A minibinder for a bacterial ester cyclase

The chemical problem at this site was how to cover a small nonpolar patch set among polar and charged groups. On a largely helical face of the target, a bacterial ester cyclase, leucine, cysteine and alanine lay alongside glutamines, carboxylates and arginines. Covering such a surface takes water away from both kinds of side chain, which favors the nonpolar ones but leaves the polar ones needing new partners.

Target sequence: MMRSDLRKQCLAAFIQAVWDEGRVDAADDYIAEAYVIHHDPGDPWHGQTLDRAGFKDRVRQSRAAFPHQRFATQGLFADGDSVVMTWLWRGTHAADLPGFPATGQTIHMSGATVYMFDADDRLTGHWQITDRLGVYQQLQRGRQETSPAS

Starting binder, a helical protein of 91 residues: SEAMEKIESVFERLLKNRSMRDVEIFVSAVKDEDIDRESLRSILKSLGLSEEEQKQLVDAVFEFREENKDNPENISEWLDKLIDRIREVQS

Backbone model:
């Protein structure tokens, strides 16, 4: 029980430092040497095991179009070596994605992530479901509204 | 405020050699409006603080929160300044 309190705050601090603020090198303090993406459909790294360099590259690439993003934690639920985070996310579409030139619009996403911890309270991986269809639909509406005639 | 100065003095003395992860965990815990005294003390124990250090910081944090209960933004703003100062010292 007391360990779950620490892990919840460790997770919250990790999300803020690495994902919200984009301090990618801070990940070295939070993640284990091997990080497993057990399940994350639609993510290019789904099912892979990443080392720390690979994890940091994933964060850089995933944040590239949305450098001004924020997670809003909705719930944190601990059981065993896992903490489940339910969350809302918003980001400004500030750089091009393939097929989606930047529009400056705010994109909203939601999801739930199970984060796993080792005995040193470092993150070893995740299992995630996100509303990627909703994000895609928002990107399509933004592109239709801002697409010039060629 | 007096509570802010007490927290800052104790924090700087106790955490000057702590990792940024530990500092960020502490900051996250203080920002958590739902955390109680027992949970905060447990987190500090896990970060390796002595029982006296735990008591000093818990008391100071909860005094600070009581002083700012009508203006919770002050807590977040102060914590952001504190973490920035620690990053400067450690860099």
């Amino acid at each position: 029980m007391m360990r779950s309190d620490l892990r919840k705050q460790c997770l919250a601090a990790f999300i803020q430092a690495v994902w919200d603020e984009g301090r990618v090198d801070a990940a070295d303090d939070y993640i284990a040497e091997a990080y497993v993406i057990h399940h994350d459909p639609g993510d290019p790294w789904h099912g892979q095991t990443l080392d720390r360099a690979g994890f940091k590259d994933r964060v850089r690439q995933s944040r590239a179009a949305f450098p001004h993003q924020r997670f809003a934690t909705q719930g944190l639920f601990a059981d065993g070596d896992s903490v489940v985070m339910t969350w809302l996310w918003r980001g400004t579409h500030a750089a091009d994605l393939p097929g989606f030139p930047a529009t400056g619009q705010t994109i909203h996403m939601s999801g739930a992530t199970v984060y796993m911890f080792d005995a040193d309270d470092r993150l070893t991986g995740h299992w995630q479901i996100t509303d990627r269809l909703g994000v895609y639909q928002q990107l399509q509406r933004g592109r239709q509204e801002t697409s010039p005639a060629s | 405020s007096e509570a802010m100065e007490k927290i800052e003095s104790v924090f700087e003395r106790l955490l000057k050699n702590r990792s940024m992860r530990d500092v960020e965990i502490f900051v996250s815990a203080v920002k958590d409006e739902d955390i109680d005294r027992e949970s905060l003390r447990s987190i500090l124990k896990s970060l390796g603080l002595s029982e006296e250090e735990q008591k000093q910081l818990v008391d100071a944090v909860f005094e600070f929160r009581e002083e700012n209960k009508d203006n919770p933004e002050n807590i977040s703003e102060w914590l952001d300044k504190l973490i920035d100062r620690i990053r400067e010292v450690q860099s």

All structures and outcomes here were computed, and none was tested by experiment.

In the starting model, binder helix 2 placed I25 against target L6, Q9 and C10, while its R21 and E24 reached the region around target D29 and Y30. Binder helix 3 lay along target M2, D5 and L6, and R87 in binder helix 5 formed a salt bridge with target E21. At each step a script edited the best binder so far, called the parent sequence, and the variant was compared with it.

Step 1. S28H/A29H/S42I/S46V was predicted to be very harmful, and the parent sequence was kept. In helix 2, S28 and the backbone of A29 had hydrogen-bonded to target Q9, while in helix 3, S42 and S46 had rested on target M2 and L6. The variant could not be placed reliably on the target. Neighboring histidine rings may have crowded an area previously occupied by small side chains, although the helix 3 edits could also have contributed.

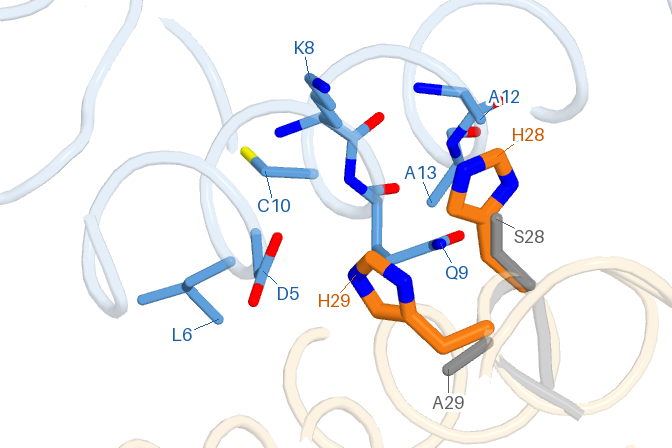
Binder edits S28H/A29H near target Q9, A12 and A13, with old side chains in gray, new ones in orange and target residues in blue. Only one of the repeated predictions is pictured each time, with dashes for its possible hydrogen bonds; the text goes by what most predictions agree on, which may be fewer bonds.

Step 2. With M4D/S28A/D84A, predicted affinity was higher, and this became the parent sequence. Only position 28 touched the target consistently. Serine there had hydrogen-bonded to target Q9 and contacted A13, whereas alanine lay against both A12 and A13. A methyl group plausibly suited this pair of target alanines better than a hydroxyl, and alanine also favors a helix. The accompanying edits in helices 1 and 5 could have shared the credit.

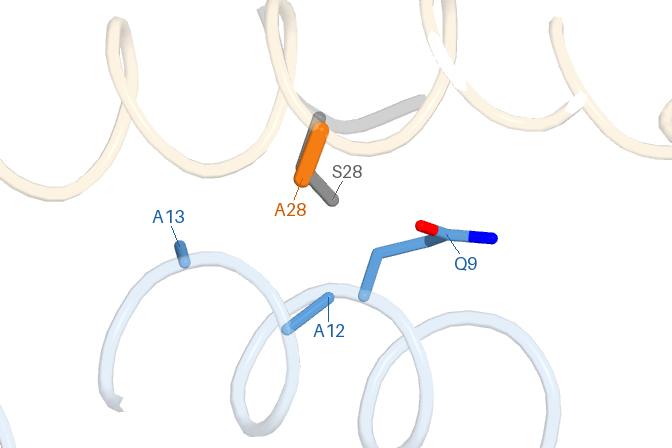
Binder edit S28A with target Q9, A12 and A13.

Step 3. D36T/I83L was predicted to be helpful, and both edits were carried forward. Loop position 36 made no lasting contact with the target before or after. In helix 5, the new L83 just grazed target Q16, which isoleucine had not steadily reached. So faint a contact did little to explain the gain.

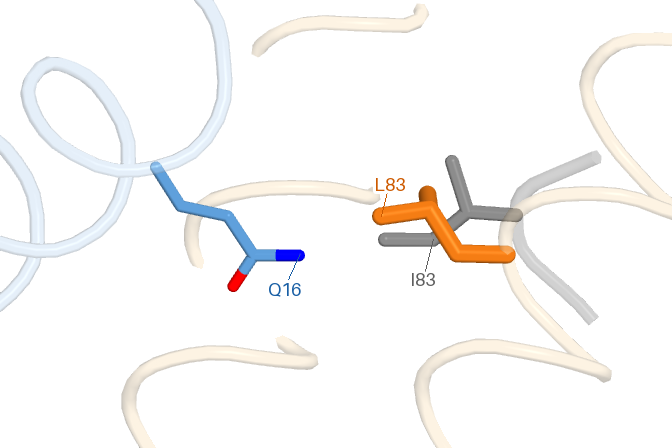
Binder edit I83L with target Q16.

Step 4. R21N/I25V/I43V/R87P gave much lower predicted affinity and was discarded. R21 had hydrogen-bonded to the backbone of target D29 and lain against Y30, I25 had covered target Q9 and C10, and I43 in helix 3 had covered target D5 and L6. All three became shorter, while proline removed the charge that paired with target E21 and may have distorted helix 5. No dependable binding arrangement emerged, and the cause could not be narrowed to one edit.

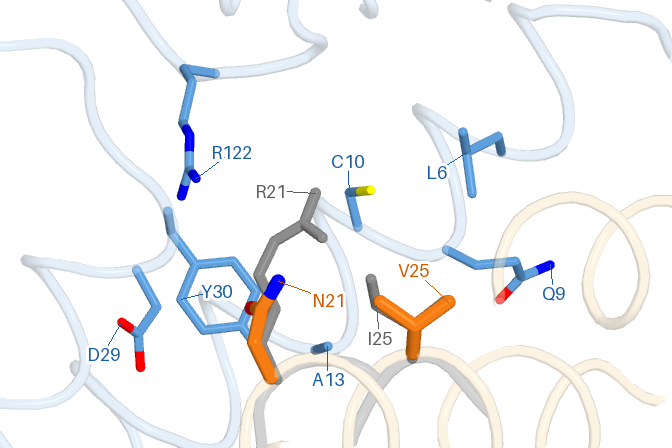
Binder edits R21N/I25V with target L6, Q9, C10, D29 and Y30.

Step 5. For R21Q/K31F, the prediction was again of great harm, so the parent sequence stood. Both positions lay in helix 2, where R21 had bonded to the backbone of target D29 and K31 to target Q16. Glutamine can donate hydrogen bonds but lacks the reach and charge of arginine, and the phenylalanine ring cannot replace an amino group as a donor. Either loss might explain why the model no longer settled on a clear pose.

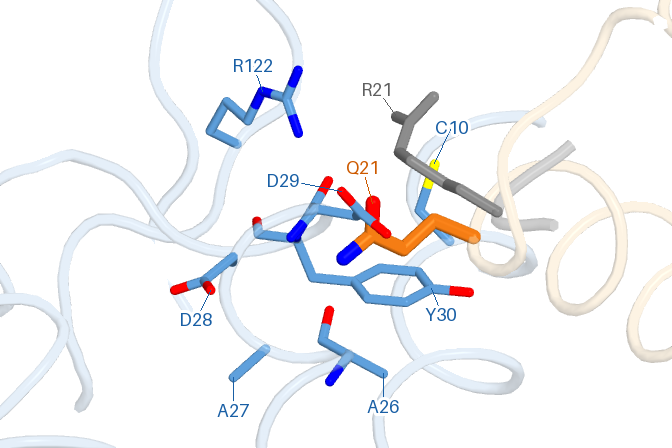
Binder edit R21Q with target D29, Y30 and R122.

Step 6. R21D/I25G/K31M/D32H lowered predicted affinity sharply and was rejected. The binder's position became uncertain. Aspartate put a negative charge where arginine had donated a hydrogen bond to the backbone of target D29, and glycine removed the side chain covering target Q9 and C10. The edits also replaced K31 and loop residue D32, the hydrogen-bond partners of target Q16 and Q9. Damage at several places along helix 2 and its following loop was a likely explanation.

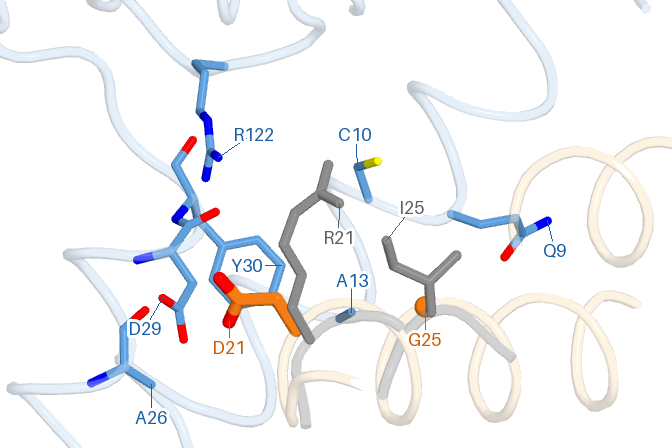
Binder edits R21D/I25G with target Q9, C10, D29 and Y30.

Step 7. S9G/S42N/S46L/E52S raised predicted affinity and supplied the next parent sequence. In helix 3, S42 and S46 had only brushed target M2 and L6. Now N42 rested on M2, and L46 spread across target M2, R3 and L6. Binder I25 and L47 also gained contact with target L6, although the backbone of binder A29 lost its hydrogen bond to target Q9. Fuller burial of this nonpolar patch probably outweighed that loss. Binder positions 9 and 52 stayed clear of the interface, but their influence was not tested separately.

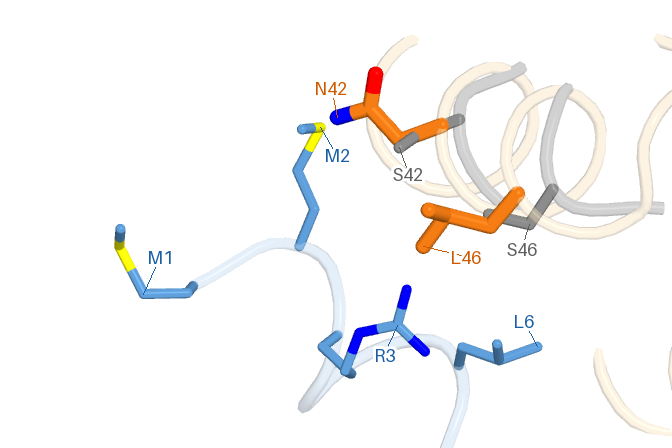
Binder edits S42N/S46L with target M2, R3 and L6.

Step 8. A3P/D32N was predicted to be harmful and was not retained. Loop residue D32 had hydrogen-bonded to target Q9, but asparagine made only a glancing contact, and binder I25 slipped off target L6. Though similar in size, an amide is a weaker hydrogen-bond acceptor than a carboxylate, which may have mattered here. Position 3 made no steady target contact, yet proline could have altered the start of helix 1.

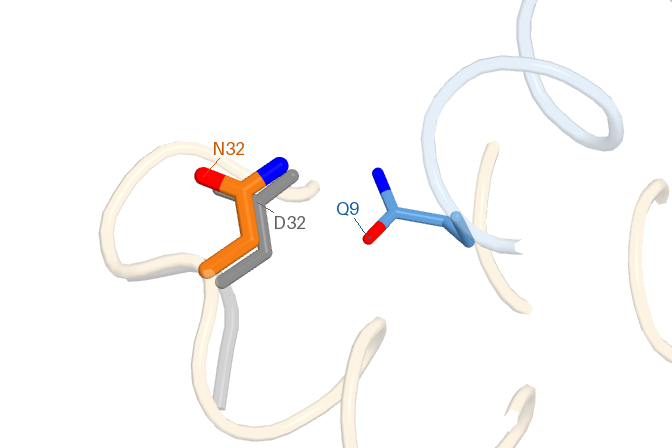
Binder edit D32N with target Q9.

Step 9. After D32S/L46S/E53D, predicted affinity was lower, leaving the parent sequence unchanged. Serine at 32 hardly reached target Q9 and did not keep the hydrogen bond. Serine at 46 still touched target L6 but gave up M2 and R3, and binder I25 again lost L6. Position 53 in helix 4 remained away from the target. The result fitted a benefit from both aspartate at 32 and leucine at 46, without separating the two.

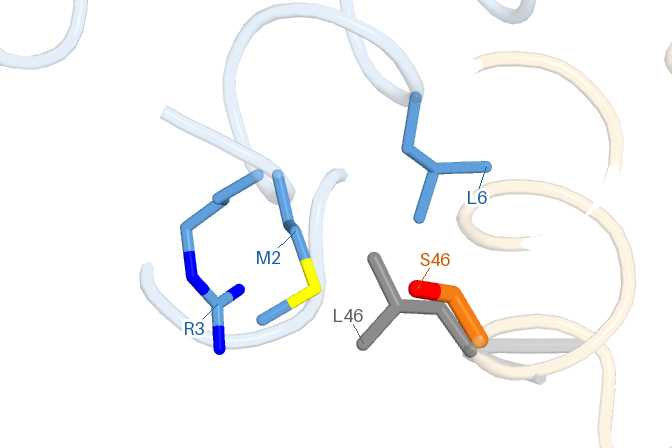
Binder edit L46S with target M2, R3 and L6.

Step 10. K6S/F11M/D32N was set aside as harmful in the prediction. Neither helix 1 position had a steady target contact in either form, while N32 once more traded the hydrogen bond with target Q9 for a marginal touch. Seeing the same loss as in step 8, with different companion edits, strengthened the case for aspartate. An effect of F11M on the binder's own packing remained possible.

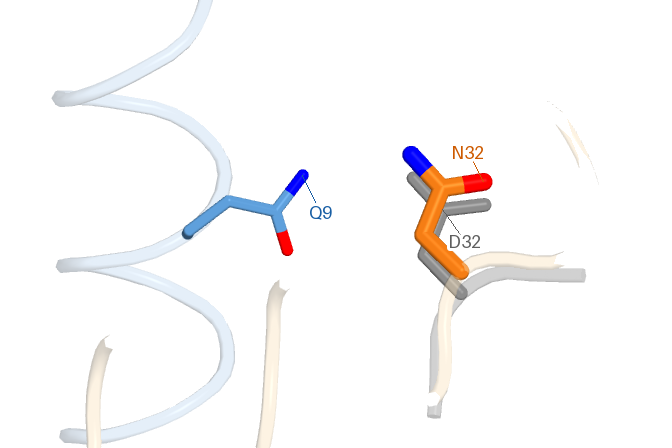
Binder edit D32N alongside target Q9.

Step 11. K31E/D32E/I43R/R87Q caused a large fall in predicted affinity and went no further. No convincing complex was found. Arginine at 43 might have paired with target D5, but it also brought charge to a position where isoleucine had covered target L6. Meanwhile, the edits reversed the charge of the residue bonded to target Q16, lengthened the partner of target Q9 and removed the salt bridge to target E21. Any of these could have contributed.

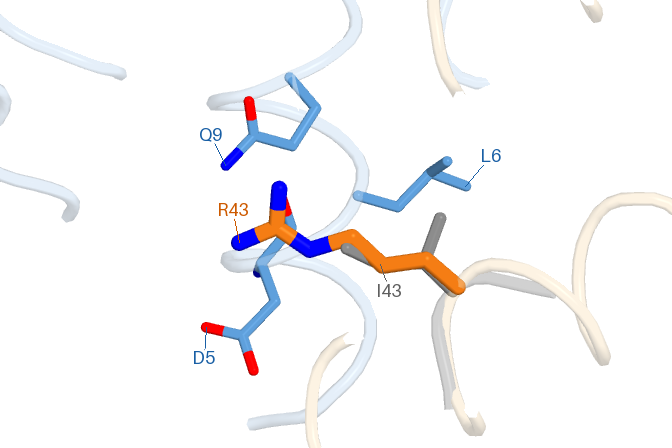
Binder edit I43R with target D5, L6 and Q9.

Step 12. I25L/A28G/L83F was predicted to be severely harmful, and the parent sequence remained in place. I25 had fitted against target L6, Q9 and C10, A28 against target Q9, A12 and A13, and L83 had skimmed target Q16. The variant had no trustworthy pose, despite introducing no charge. Leucine branches differently from isoleucine, glycine removes a methyl group and loosens a helix, and phenylalanine adds bulk. The outcome suggested that shape mattered as well as nonpolar character.

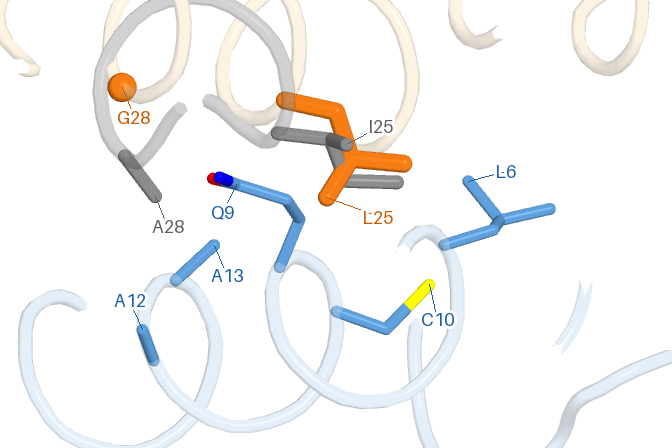
Binder edits I25L/A28G with target L6, Q9, C10, A12 and A13.

Step 13. With I25K/S39I/L46V, predicted affinity was far lower, and the edits were dropped. Lysine brought a charge to the position facing target L6 and C10. In helix 3, isoleucine lacked the hydroxyl with which S39 had bonded to target D5, and valine had less reach than the leucine spanning target M2, R3 and L6. A poorer match to both polar and nonpolar groups may explain why the binder could not be docked with confidence.

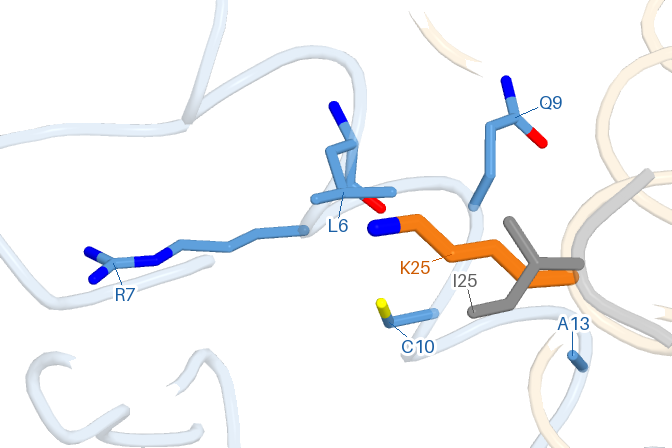
Binder edit I25K with target L6, Q9 and C10.

Step 14. A29L/D32N was predicted to do great harm and was not adopted. A29 had sat against target Q9, with D32 hydrogen-bonded to the same residue, and the variant left the binding geometry unresolved. Because D32N had been compatible with a defined interface in steps 8 and 10, suspicion for the larger loss fell on A29L. Leucine probably needed more room than the space beside Q9 allowed.

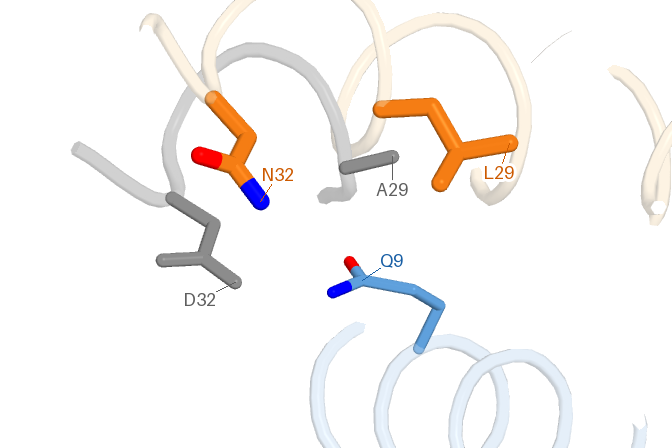
Binder edits A29L/D32N with target Q9.

Step 15. E24R/D32L/R87K left predicted affinity much lower, so the parent sequence was retained. This variant bound in a different orientation in the model. E24 in helix 2 had hydrogen-bonded to target Y30, whereas R24 bonded to the backbone of target D29 and D120 and lay against the similarly charged target R122. L32 touched target A13 in place of the bond to Q9, and K87 kept neither the salt bridge to target E21 nor any other steady contact. The new interactions apparently did not compensate for those lost.

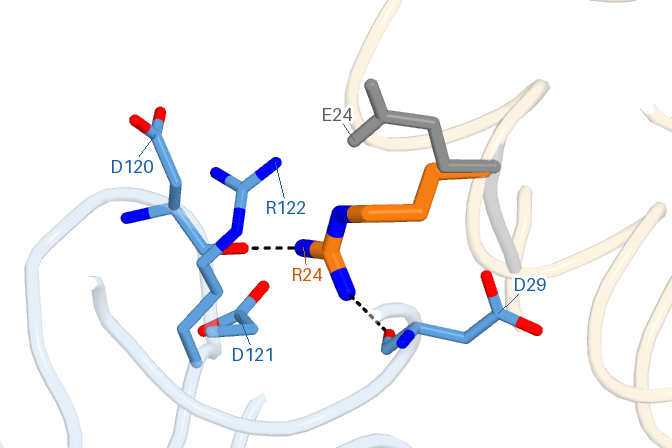
Binder edit E24R with target D29, D120, D121 and R122.

Step 16. A28V/A29W/I43V/L46F proved very harmful in the prediction and was discarded. Valine and tryptophan enlarged the alanines that had lain close to target Q9, A12 and A13. In helix 3, I43V shortened a side chain covering target D5 and L6, while L46F put a rigid ring where leucine had met target M2, R3 and L6. No reliable pose survived. Crowding at position 29 would agree with steps 1 and 14, though it was not isolated here.

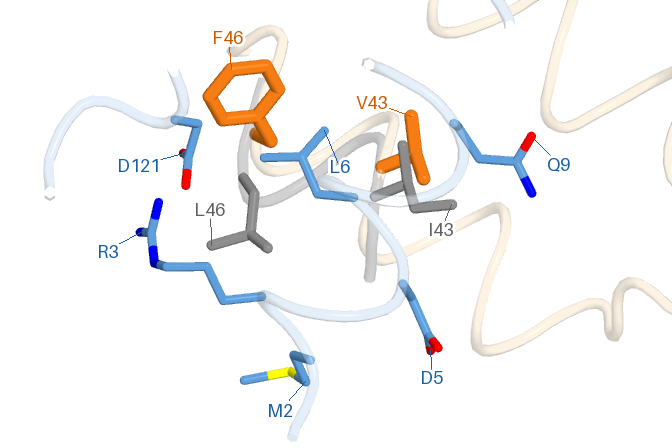
Binder edits I43V/L46F with target M2, R3, D5 and L6.

Step 17. For S39R/D80S/R87E, predicted affinity dropped steeply, and the parent sequence was kept. S39 had hydrogen-bonded to target D5, and D80 in helix 5 to target Q16. R87 had paired with target E21 while lying beside target R23. The edits might have eased the like-charge pairings of D80 with E21 and R87 with R23, but the model gave no secure placement. Glutamate at 87 may instead have repelled E21, and arginine may have been too large at 39.

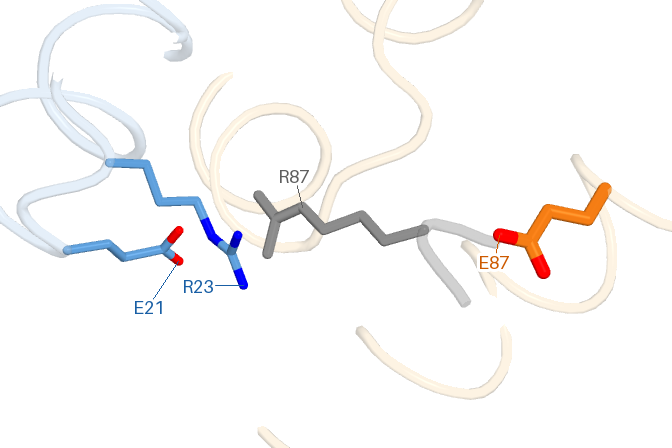
Binder edit R87E with target E21 and R23.

The best design overall was the one made in step 7. It carried M4D/S9G/S28A/D36T/S42N/S46L/E52S/I83L/D84A, had a confidently modelled interface, and had much higher predicted affinity than the starting binder.

Final binder: SEADEKIEGVFERLLKNRSMRDVEIFVAAVKDEDITRESLRNILKLLGLSESEQKQLVDAVFEFREENKDNPENISEWLDKLLARIREVQS

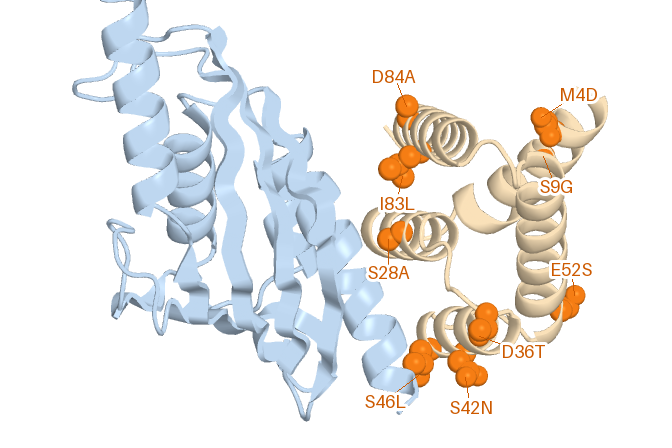
The whole final complex, with the target in pale blue, the binder in pale orange and side chains that differ from the start as orange spheres.

Since edits always came in groups, the preferences at single positions remained inferences. The predictions favored a nonpolar center, with binder I25, I43, L46 and L47 gathered around target L6, and L46 and N42 extending the cover to target M2. Beside that center, they favored small side chains, with alanine at binder positions 28 and 29 lying close to target Q9 and the former also meeting A12 and A13.

Around the rim, the predictions favored specific polar partners. Binder R21 reached the backbone of target D29 and D121, E24 bonded to target Y30, and the short hydroxyl of S39 met target D5. Binder K31 and D80 engaged target Q16, the carboxylate of D32 held target Q9, and R87 paired with target E21. The changes to avoid, as far as these predictions showed, were added bulk at 28 or 29, charged or shortened side chains in the nonpolar center, and replacements that removed the rim's hydrogen bonds or reversed its charges.